# Designing a minibinder against an archaeal chemotaxis methylesterase

The target is an archaeal chemotaxis response regulator protein-glutamate methylesterase, possibly just one domain of it.

Target sequence: MALNILIAEDNAFTSLQYNRILEKEGHKVVITKDGEECLQKYKDEKKKNMKKSQAEDPFDVVVLDQSMPKKTGKQVANEILKSTPNQRIIFASAYALGSDNSLTENFKDKVEFLQKPFSLKKLVRQIGN

Starting binder, 63 residues: QKLIIIIGEDEDGAWSEAYRPKSDEEFREVAKGFRDFVASNWESMSPEVRAKALAALEEIKKQ

The two are predicted to dock like this:
Amino acid sequence: MALNILIAEDNAFTSLQYNRILEKEGHKVVITKDGEECLQKYKDEKKKNMKKSQAEDPFDVVVLDQSMPKKTGKQVANEILKSTPNQRIIFASAYALGSDNSLTENFKDKVEFLQKPFSLKKLVRQIGN
Amino acid sequence: QKLIIIIGEDEDGAWSEAYRPKSDEEFREVAKGFRDFVASNWESMSPEVRAKALAALEEIKKQ
């Protein structure tokens, strides 16, 4: 099934890998290089949907890297979930799942997590869930 | 023409794929990203992926 995917990832090599594998799977991918660009793109797409009288989320899934310039993945997720509580978000983080940190505690049951490092196949599988 | 070897690892092992950047600017950005990726992930890479990463870095230097 083809999904509309928004990705926030500042490393050009990593974002190239994500784009190539997900497009090969038939998905539509939008890459953004920092948290500010990601939020702007999300807001712009949400405005387009509102003008068309659509109630749908702007993207089927948003993949957020935690460590990004300008805005962190946590900051981006917080803003998106304020306006779009049901938006599917996959959070890419170096922090171990189950460790005592504010990221996993604040987003428990609200977002999905992929602990870095992860394979491109695992990313594809996670998105397809 | 400039070429970057993209590398990765999955359940079936290490893999690599050739990528041809659209411009010299893209080559520099992706090459920098690759060096940063290797530096940041070296300790978590399998020996097989490490070998492919070193070979790919060497090919970048030749260009």
């Amino acid at each position: 099934m083809a999904l509309n995917i928004l990705i926030a990832e500042d490393n050009a090599f990593t974002s190239l890998q994500y784009n190539r594998i997900l497009e090969k799977e038939g998905h539509k991918v939008v890459i953004t290089k920092d948290g500010e660009e990601c939020l702007q793109k999300y807001k712009d797409e949400k405005k387009k949907n509102m003008k068309k009288s659509q109630a749908e989320d702007p993207f089927d899934v948003v993949v957020l890297d935690q460590s990004m310039p300008k805005k962190t993945g946590k900051q981006v997720a917080n803003e998106i979930l304020k306006s779009t509580p049901n938006q599917r978000i996959i959070f890419a983080s170096a922090y171990a799942l189950g460790s005592d940190n504010s990221l996993t505690e604040n987003f428990k049951d609200k977002v999905e997590f992929l602990q870095k490092p992860f394979s491109l196949k695992k990313l594809v599988r996670q998105i397809g869930n | 023409q400039k070429l970057i070897i993209i590398i990765g690892e999955d359940e079936d092992g290490a893999w690599s794929e050739a990528y041809r950047p659209k411009s010299d600017e893209e080559f520099r950005e992706v090459a920098k990203g690759f060096r940063d990726f290797v530096a940041s992930n070296w300790e978590s890479m399998s020996p097989e992926v490490r070998a492919k990463a070193l070979a790919a870095l060497e090919e970048i230097k030749k260009q």

The site on the target is mostly helical. One stretch presents Ala12, Phe13, Thr14, Leu16, Gln17, Arg20, Ile21, Lys24 and Glu25, and another presents Leu120, Lys121 and Val124. Loops contribute Asn11, Pro117 and Ser119.

All structures and outcomes here are computed, by predicting each complex and scoring its interface, and none is measured. Each trial makes replacements in the binder and is compared with the working design, the best one so far.

## 1. F34M and S44W

In the binder's first helix, Phe34 packs against target Phe13 and Ser44 against target Pro117. What happens when they become a flexible methionine and a bulky tryptophan?

Prediction: The variant scores above the start and becomes the working design. Both new residues keep the same partners. Binder Ile7 now reaches target Phe13 and binder Phe37 reaches target Gln17, although binder Asp12 loses its salt bridge to target Lys121. Closer packing around Phe13 may explain the gain, but neither replacement can be credited alone.

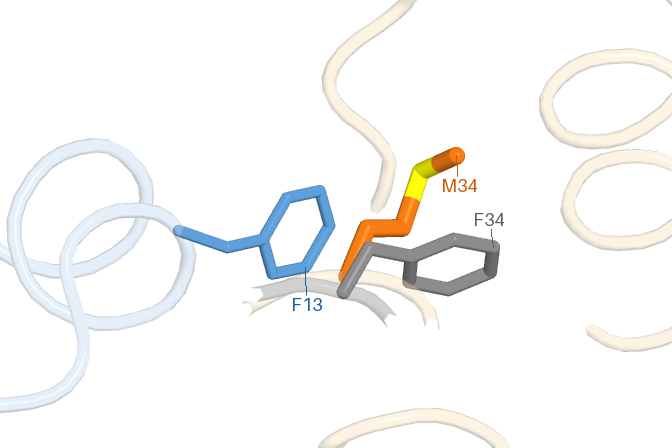
F34M beside target Phe13, with the old side chain gray, the new one orange and target residues blue. Here and below, any dashes link polar atoms that lie close in one sampled model; a bond that most other predictions lack is treated as absent in the text.

## 2. M34F and W44N

Binder Met34 rests on target Phe13, and binder Trp44 on target Pro117. How does restoring the phenylalanine fare alongside a small, polar residue at 44?

Prediction: This pair is inferior by the score. Both contacts persist, but binder Ile7 no longer touches Phe13. That contact arrived with Met34 and leaves with it, hinting that a flexible chain lets its neighbours settle around the target's ring.

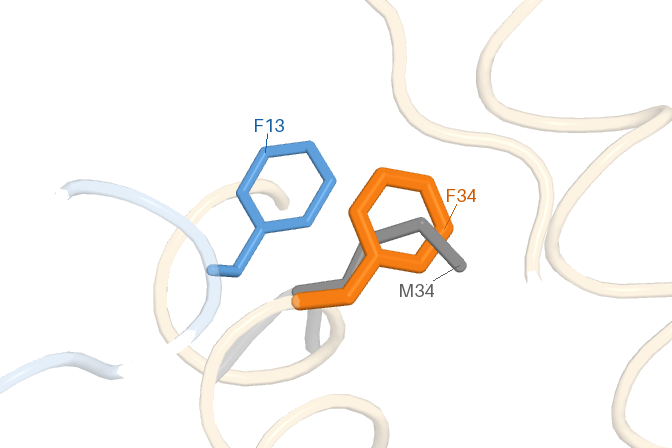
M34F beside target Phe13.

## 3. I6E, D12E and M34F

Binder Ile6, on the first strand, packs against target Phe13 and Leu16. Loop residue Asp12 now pairs with target Lys24, and Met34 contacts Phe13. What do two glutamates and a phenylalanine do here?

Prediction: The variant scores far below the working design and binds in a different pose in the model. Glu12 finds a salt bridge with target Arg125, but Glu6 only grazes Phe13 and Phe34 has no stable partner. A charge in the hydrophobic patch is a likely culprit.

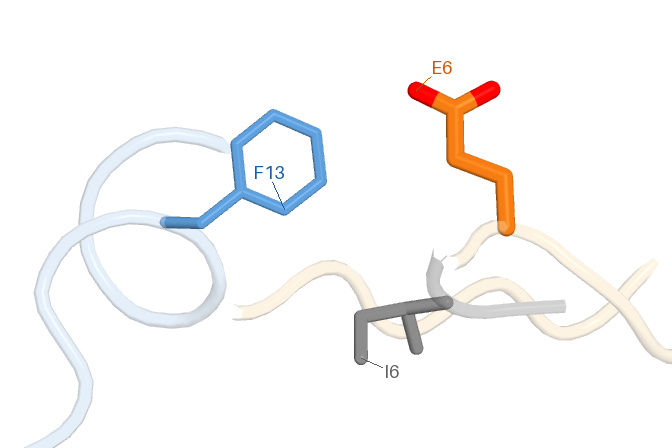
I6E near target Phe13, with the two designs superposed.

## 4. D12V and Y19D

Binder Asp12 forms a salt bridge with target Lys24, while Tyr19, on the second strand, lies against target Leu16. What if the loop gives up a charge and the strand acquires one?

Prediction: The result is a poorer predicted binder, with a shifted pose. Val12 makes no steady contact. Asp19 pairs with target Arg20, but binder Glu17 loses its own bridge to that arginine. Binder Trp15 picks up Leu16, while Ile6 lets go of target Phe13 and Phe37 of target Gln17. The new bridge seems merely to displace an old one.

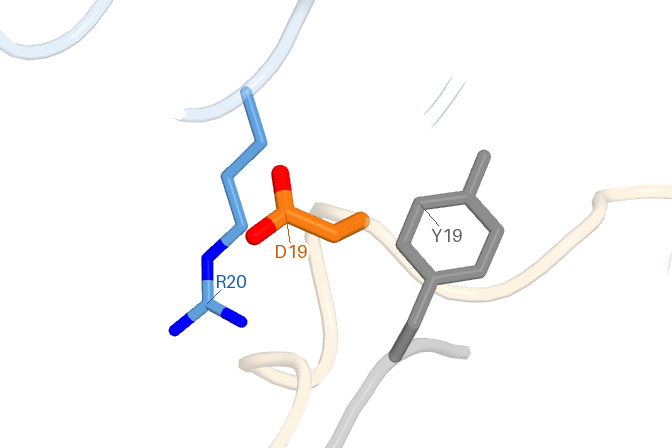
Y19D near target Arg20, with the two designs superposed.

## 5. I6V and F37V

Binder Ile6 contacts target Phe13 and Leu16, and binder Phe37 contacts Phe13 and Gln17. How do two smaller hydrophobic side chains compare?

Prediction: They are far inferior by the score, and the binder cannot be placed with confidence. Valines probably leave too much empty space around Phe13.

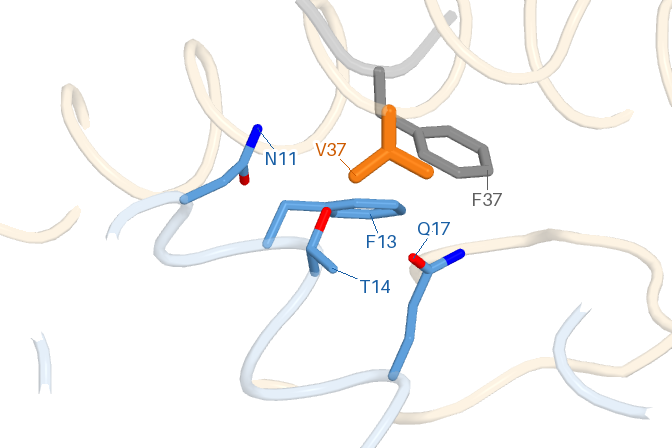
F37V near target Asn11, Phe13, Thr14 and Gln17, with the two designs superposed.

## 6. E17Q and V30H

Binder Glu17, on the second strand, forms a salt bridge with target Arg20. Val30, in the first helix, sits against target Phe13 and Leu16. What follows from a neutral amide and a histidine?

Prediction: The pair is predicted to weaken binding greatly, and no reliable pose emerges. Glutamine gives up the charge attraction, and histidine brings a larger, polar ring to a hydrophobic spot. Either could be responsible.

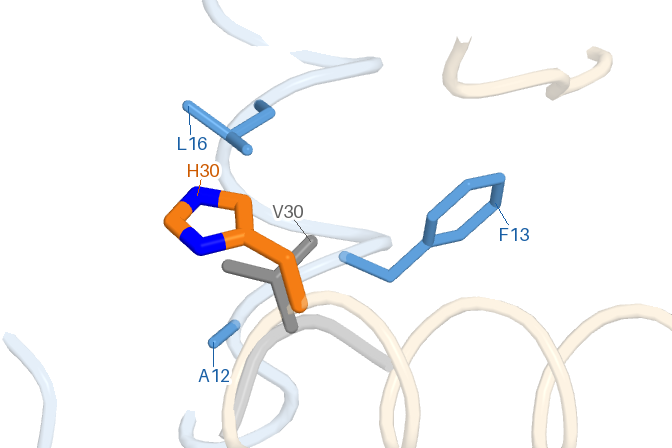
V30H near target Ala12, Phe13 and Leu16, with the two designs superposed.

## 7. I5S and W44S

Binder Ile5, on the first strand, only brushes target Phe13, and Trp44 packs against target Pro117. What is the effect of serine at both positions?

Prediction: The variant is superior by the score and becomes the working design. Neither serine holds a steady target contact, so the contacts do not explain the gain. Tryptophan at 44 is evidently dispensable, which points tentatively to Met34 as the useful part of trial 1.

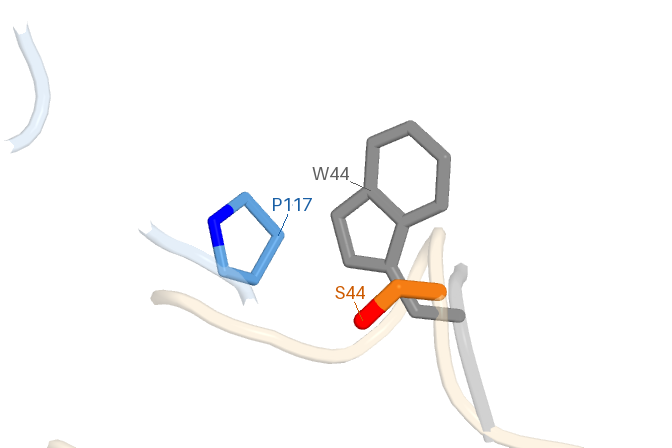
W44S beside target Pro117.

## 8. D10Y and E11D

Binder Asp10, at the end of the first strand, touches target Ile21 and pairs with Lys24. Glu11, in the following loop, lies against target Lys121. How does the site respond to an aromatic ring followed by a shorter acid?

Prediction: This design scores far below the working design. The pose shifts, with Tyr10 against target Leu120 and Asp11 lacking a steady partner. Binder Ile6 loses target Leu16, and Phe37 loses target Gln17. In this pose the ring's packing apparently fails to repay what is lost.

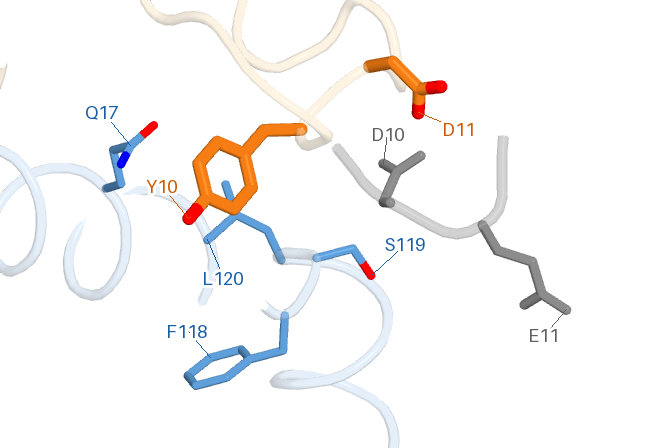
D10Y and E11D near target Gln17, Phe118, Ser119 and Leu120, with the two designs superposed.

## 9. G33N and F37Y

In the first helix, binder Gly33 makes a backbone hydrogen bond to target Asn11, and Phe37 packs against target Phe13 and Gln17. What does adding polar groups to both achieve?

Prediction: It yields a much poorer predicted binder in a different pose. Asn33 hydrogen-bonds to target Gln115 and the backbones of Ala94 and Lys116, while Tyr37 has no stable contact. The helix's close approach to Asn11 may leave no room for a side chain at 33.

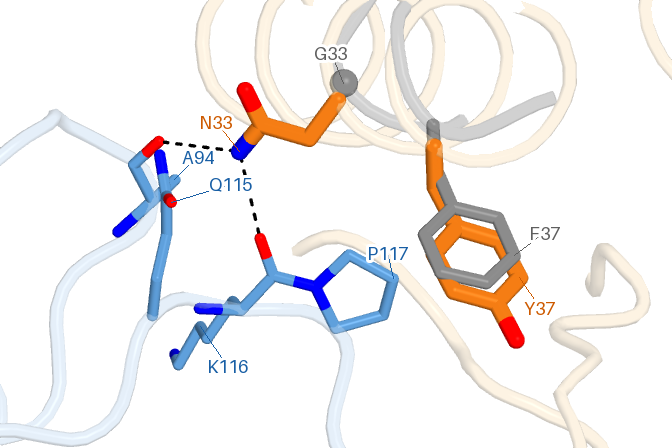
G33N and F37Y with target Ala94, Gln115, Lys116 and Pro117, the two designs superposed.

## 10. R20E and S44N

Neither the binder's own Arg20, in a loop, nor its Ser44 steadily contacts the target. What comes of reversing the first one's charge and giving the second an amide?

Prediction: The score is about the same, and the working design stays. Glu20 remains out of contact, Asn44 touches target Pro117, and binder Glu11 comes near the like-charged target Glu25. Small effects may cancel, or these positions may matter little.

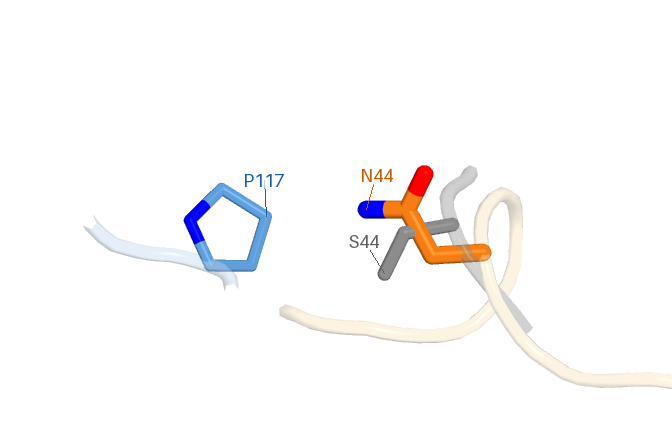
S44N beside target Pro117.

## 11. E17R, Y19E and E29R

Binder Glu17 pairs with target Arg20, Tyr19 covers target Leu16, and Glu29, in the first helix, skims target Ala12. How does this redistribution of charge fare?

Prediction: It is predicted to weaken binding sharply. Arg17 has no steady partner, and Glu19 and Arg29 hardly reach Leu16 and Ala12. The pose shifts: binder Val30 gains Ala12, but Ile6 loses Leu16 and Ile7 loses its hold on target Phe13 and Gln17. Repulsion from target Arg20 and the uncovering of Leu16 are plausible causes.

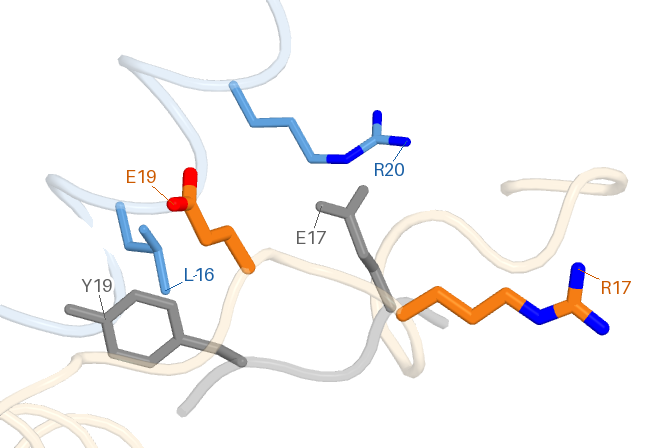
Y19E and E17R near target Leu16 and Arg20.

## 12. E17L and S44M

Binder Glu17 has its salt bridge with target Arg20, while Ser44 has no regular partner. What happens when both become hydrophobic?

Prediction: The variant scores below the working design. Leu17 packs against Arg20, Met44 spreads over target Pro117, Phe118 and Ser119, and binder Ile6 gains target Gln17. The added packing apparently cannot make up for the charge pair.

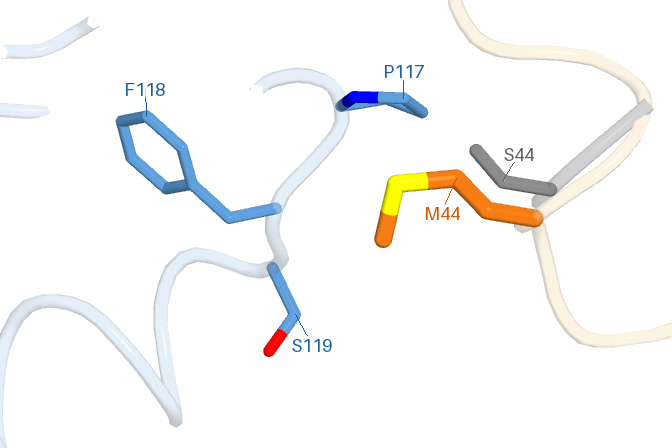
S44M beside target Pro117, Phe118 and Ser119.

## 13. D10Y, E11D and L54K

Binder Asp10 contacts target Ile21 and Lys24, and Glu11 contacts target Lys121. Leu54, in the second helix, has no steady target contact. What does the pair from trial 8 do when a lysine at 54 joins it?

Prediction: The trio is predicted to strengthen binding and becomes the working design. Tyr10 nestles among target Ile21, Leu120, Lys121 and Val124 and hydrogen-bonds to Glu25, suiting a hydrophobic hollow with a polar rim. Asp11 forms a salt bridge with Lys121. Binder Glu9 gains a backbone-to-backbone hydrogen bond with Leu120, and Trp15 gains Ile21.

Only L54K separates this design from trial 8, yet Lys54 makes no steady target contact. Its effect is presumably indirect, and the contacts do not reveal how it works.

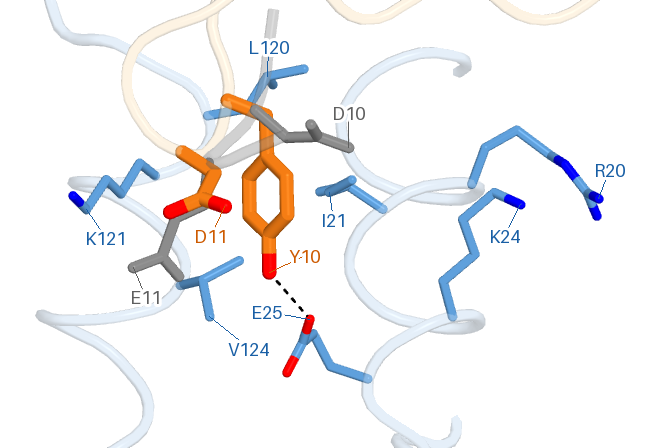
D10Y and E11D among target Arg20, Ile21, Lys24, Glu25, Leu120, Lys121 and Val124.

## 14. E17Y and F37Y

Binder Glu17 now bridges to both target Arg20 and Lys24, and Phe37 packs against target Phe13 and Gln17. How does tyrosine serve at each position?

Prediction: The variant is inferior by the score. Tyr37 keeps both partners, while Tyr17 lies against Arg20 without the salt bridges. Binder Glu9 loses its bond to target Leu120, and Ser44 loses a contact it had regained with target Pro117. The missing charge is a likely cause, though the hydroxyl at 37 may contribute.

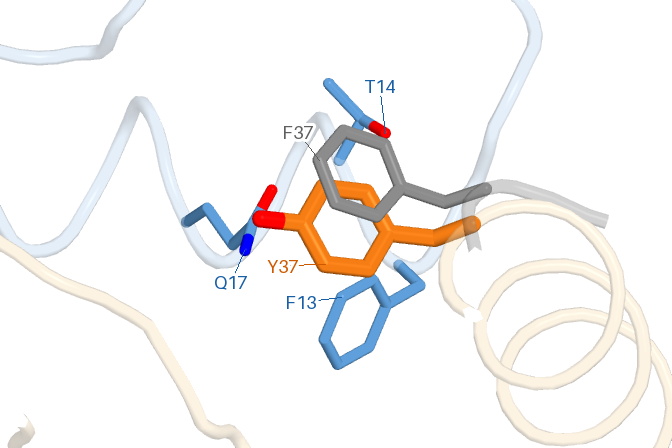
F37Y beside target Phe13, Thr14 and Gln17.

## 15. D12W, G33T and F37S

Binder Asp12 now pairs with target Lys121, Gly33 bonds to target Asn11, and Phe37 contacts target Phe13 and Gln17. What results from enlarging the first two and shrinking the third?

Prediction: This is a far poorer predicted binder, with no dependable pose. A lost salt bridge, crowding near Asn11 and a missing ring beside Phe13 could each play a part.

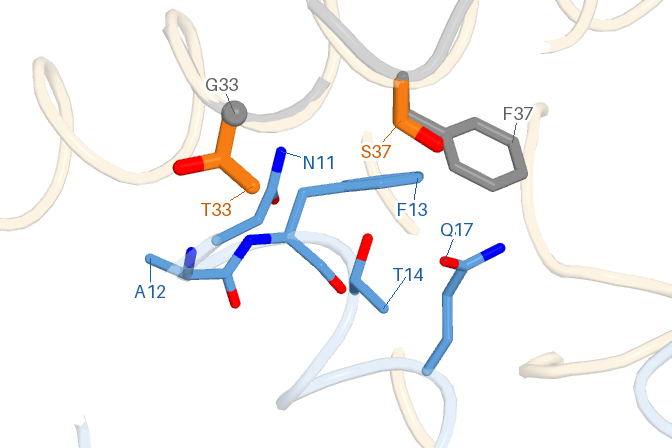
G33T and F37S near target Asn11, Ala12, Phe13, Thr14 and Gln17, with the two designs superposed.

## 16. E9N and F37L

Binder Glu9, on the first strand, bonds through its backbone to target Leu120, and Phe37 rests on target Phe13 and Gln17. How do asparagine and leucine compare?

Prediction: They score far below the working design, and the binder's placement is uncertain. Asparagine could in principle make the same backbone bond, so suspicion leans toward the lost aromatic ring, although the trial does not separate the two.

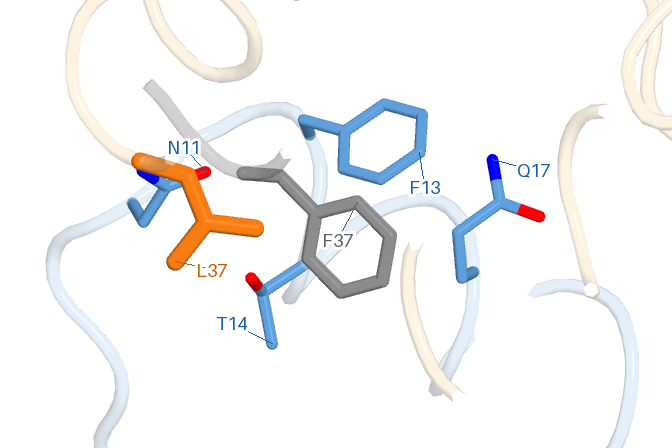
F37L near target Asn11, Phe13, Thr14 and Gln17.

## 17. E29M and M34I

Binder Glu29 lies at the fringe of target Ala12, and Met34 packs against target Phe13. What do methionine and isoleucine bring to this part of the helix?

Prediction: The replacements are predicted to weaken binding severely, leaving no trustworthy pose. Branched isoleucine may fit around Phe13 less readily than methionine, but an effect of Met29 cannot be excluded.

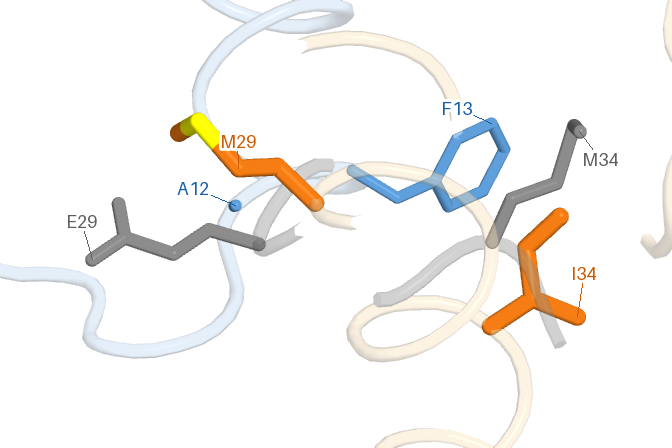
M34I and E29M near target Ala12 and Phe13.

## 18. I7M, D12E and F37L

Binder Ile7 touches target Phe13 and makes a backbone hydrogen bond to Gln17. Asp12 pairs with target Lys121, and Phe37 contacts Phe13 and Gln17. What is the effect of three replacements that each keep their chemical class?

Prediction: The design is far inferior by the score, and its pose shifts. Met7 and Glu12 have no steady partners, and Leu37 keeps only Phe13. Binder Ile6, Glu9 and Glu17 lose target Leu16, Leu120 and Arg20, respectively. New links form, including a salt bridge from binder Glu29 to target Lys33, without compensating. Shape appears to matter as well as chemical class.

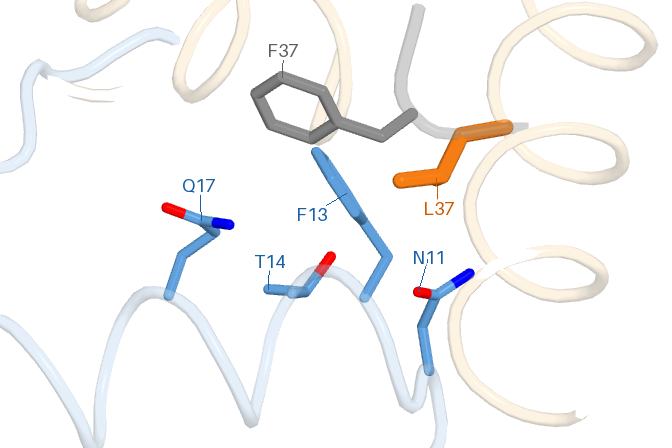
F37L beside target Asn11, Phe13, Thr14 and Gln17.

## 19. Y10D and Y19N

Binder Tyr10 sits among target Ile21, Leu120, Lys121 and Val124 and bonds to Glu25, while Tyr19 covers target Leu16. What happens when small polar residues replace both rings?

Prediction: The variant scores far below the working design. In a shifted pose, Asp10 touches Leu120 and Lys121 and bonds to the Leu120 backbone, while Asn19 moves to target Arg20. Binder Ile6 loses Leu16, and the backbone bonds of Ile7 and Glu9 disappear. The rings probably help hold the strands in position.

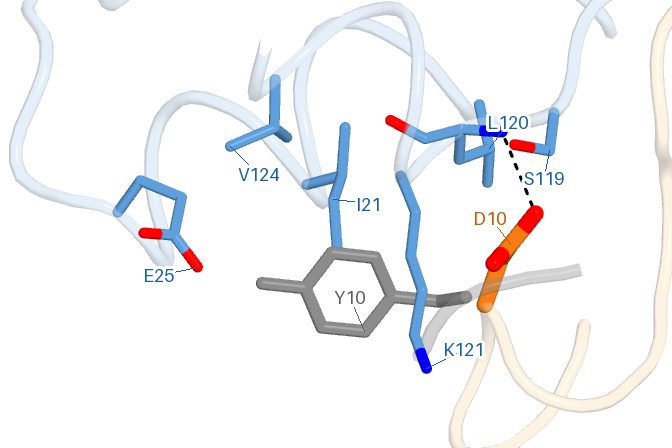
Y10D near target Ile21, Glu25, Ser119, Leu120, Lys121 and Val124.

## What this target wants from a binder

The best design comes from trial 13 and carries I5S, D10Y, E11D, F34M and L54K. It scores far above the start, and its predicted interface is confident.

Final sequence: QKLISIIGEYDDGAWSEAYRPKSDEEFREVAKGMRDFVASNWESMSPEVRAKAKAALEEIKKQ

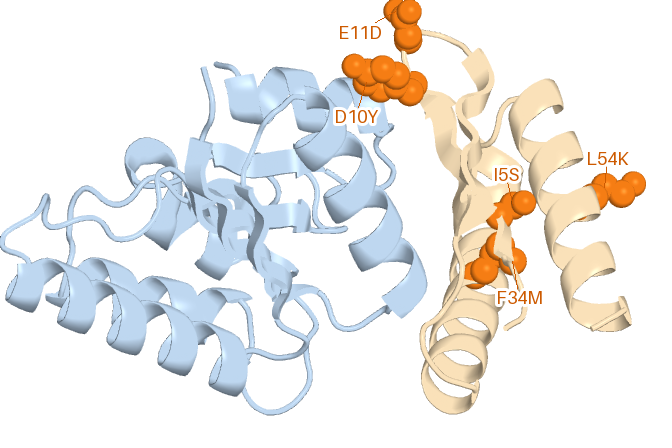
The final complex, with the target pale blue, the binder pale orange and side chains that differ from the start as orange spheres.

Because replacements come in groups, most preferences are inferences. The predictions favor a close hydrophobic fit around target Phe13 and Leu16, supplied by binder Ile6, Ile7, Tyr19, Val30, Met34 and Phe37. Flexible methionine is preferred at 34, and every variant that replaces Phe37 scores lower.

At the patch formed by target Ile21, Leu120 and Val124, they favor binder Tyr10, with its hydroxyl toward target Glu25 and binder Trp15 nearby. The Tyr10 and Asp11 pair scores well only when Lys54 accompanies it.

They also favor acids opposite the target's basic residues: binder Glu17 for Arg20 and Lys24, and binder Asp11 and Asp12 for Lys121. Backbone hydrogen bonds from binder Ile7, Glu9 and Gly33 to target Gln17, Leu120 and Asn11 complete the interface, with glycine preferred at 33. Serine suffices at binder positions 5 and 44.

The predictions argue against shrinking the side chains around target Phe13, putting charge at binder position 6 or 19, removing the acid at 17, and accepting new contacts at the cost of the established pose.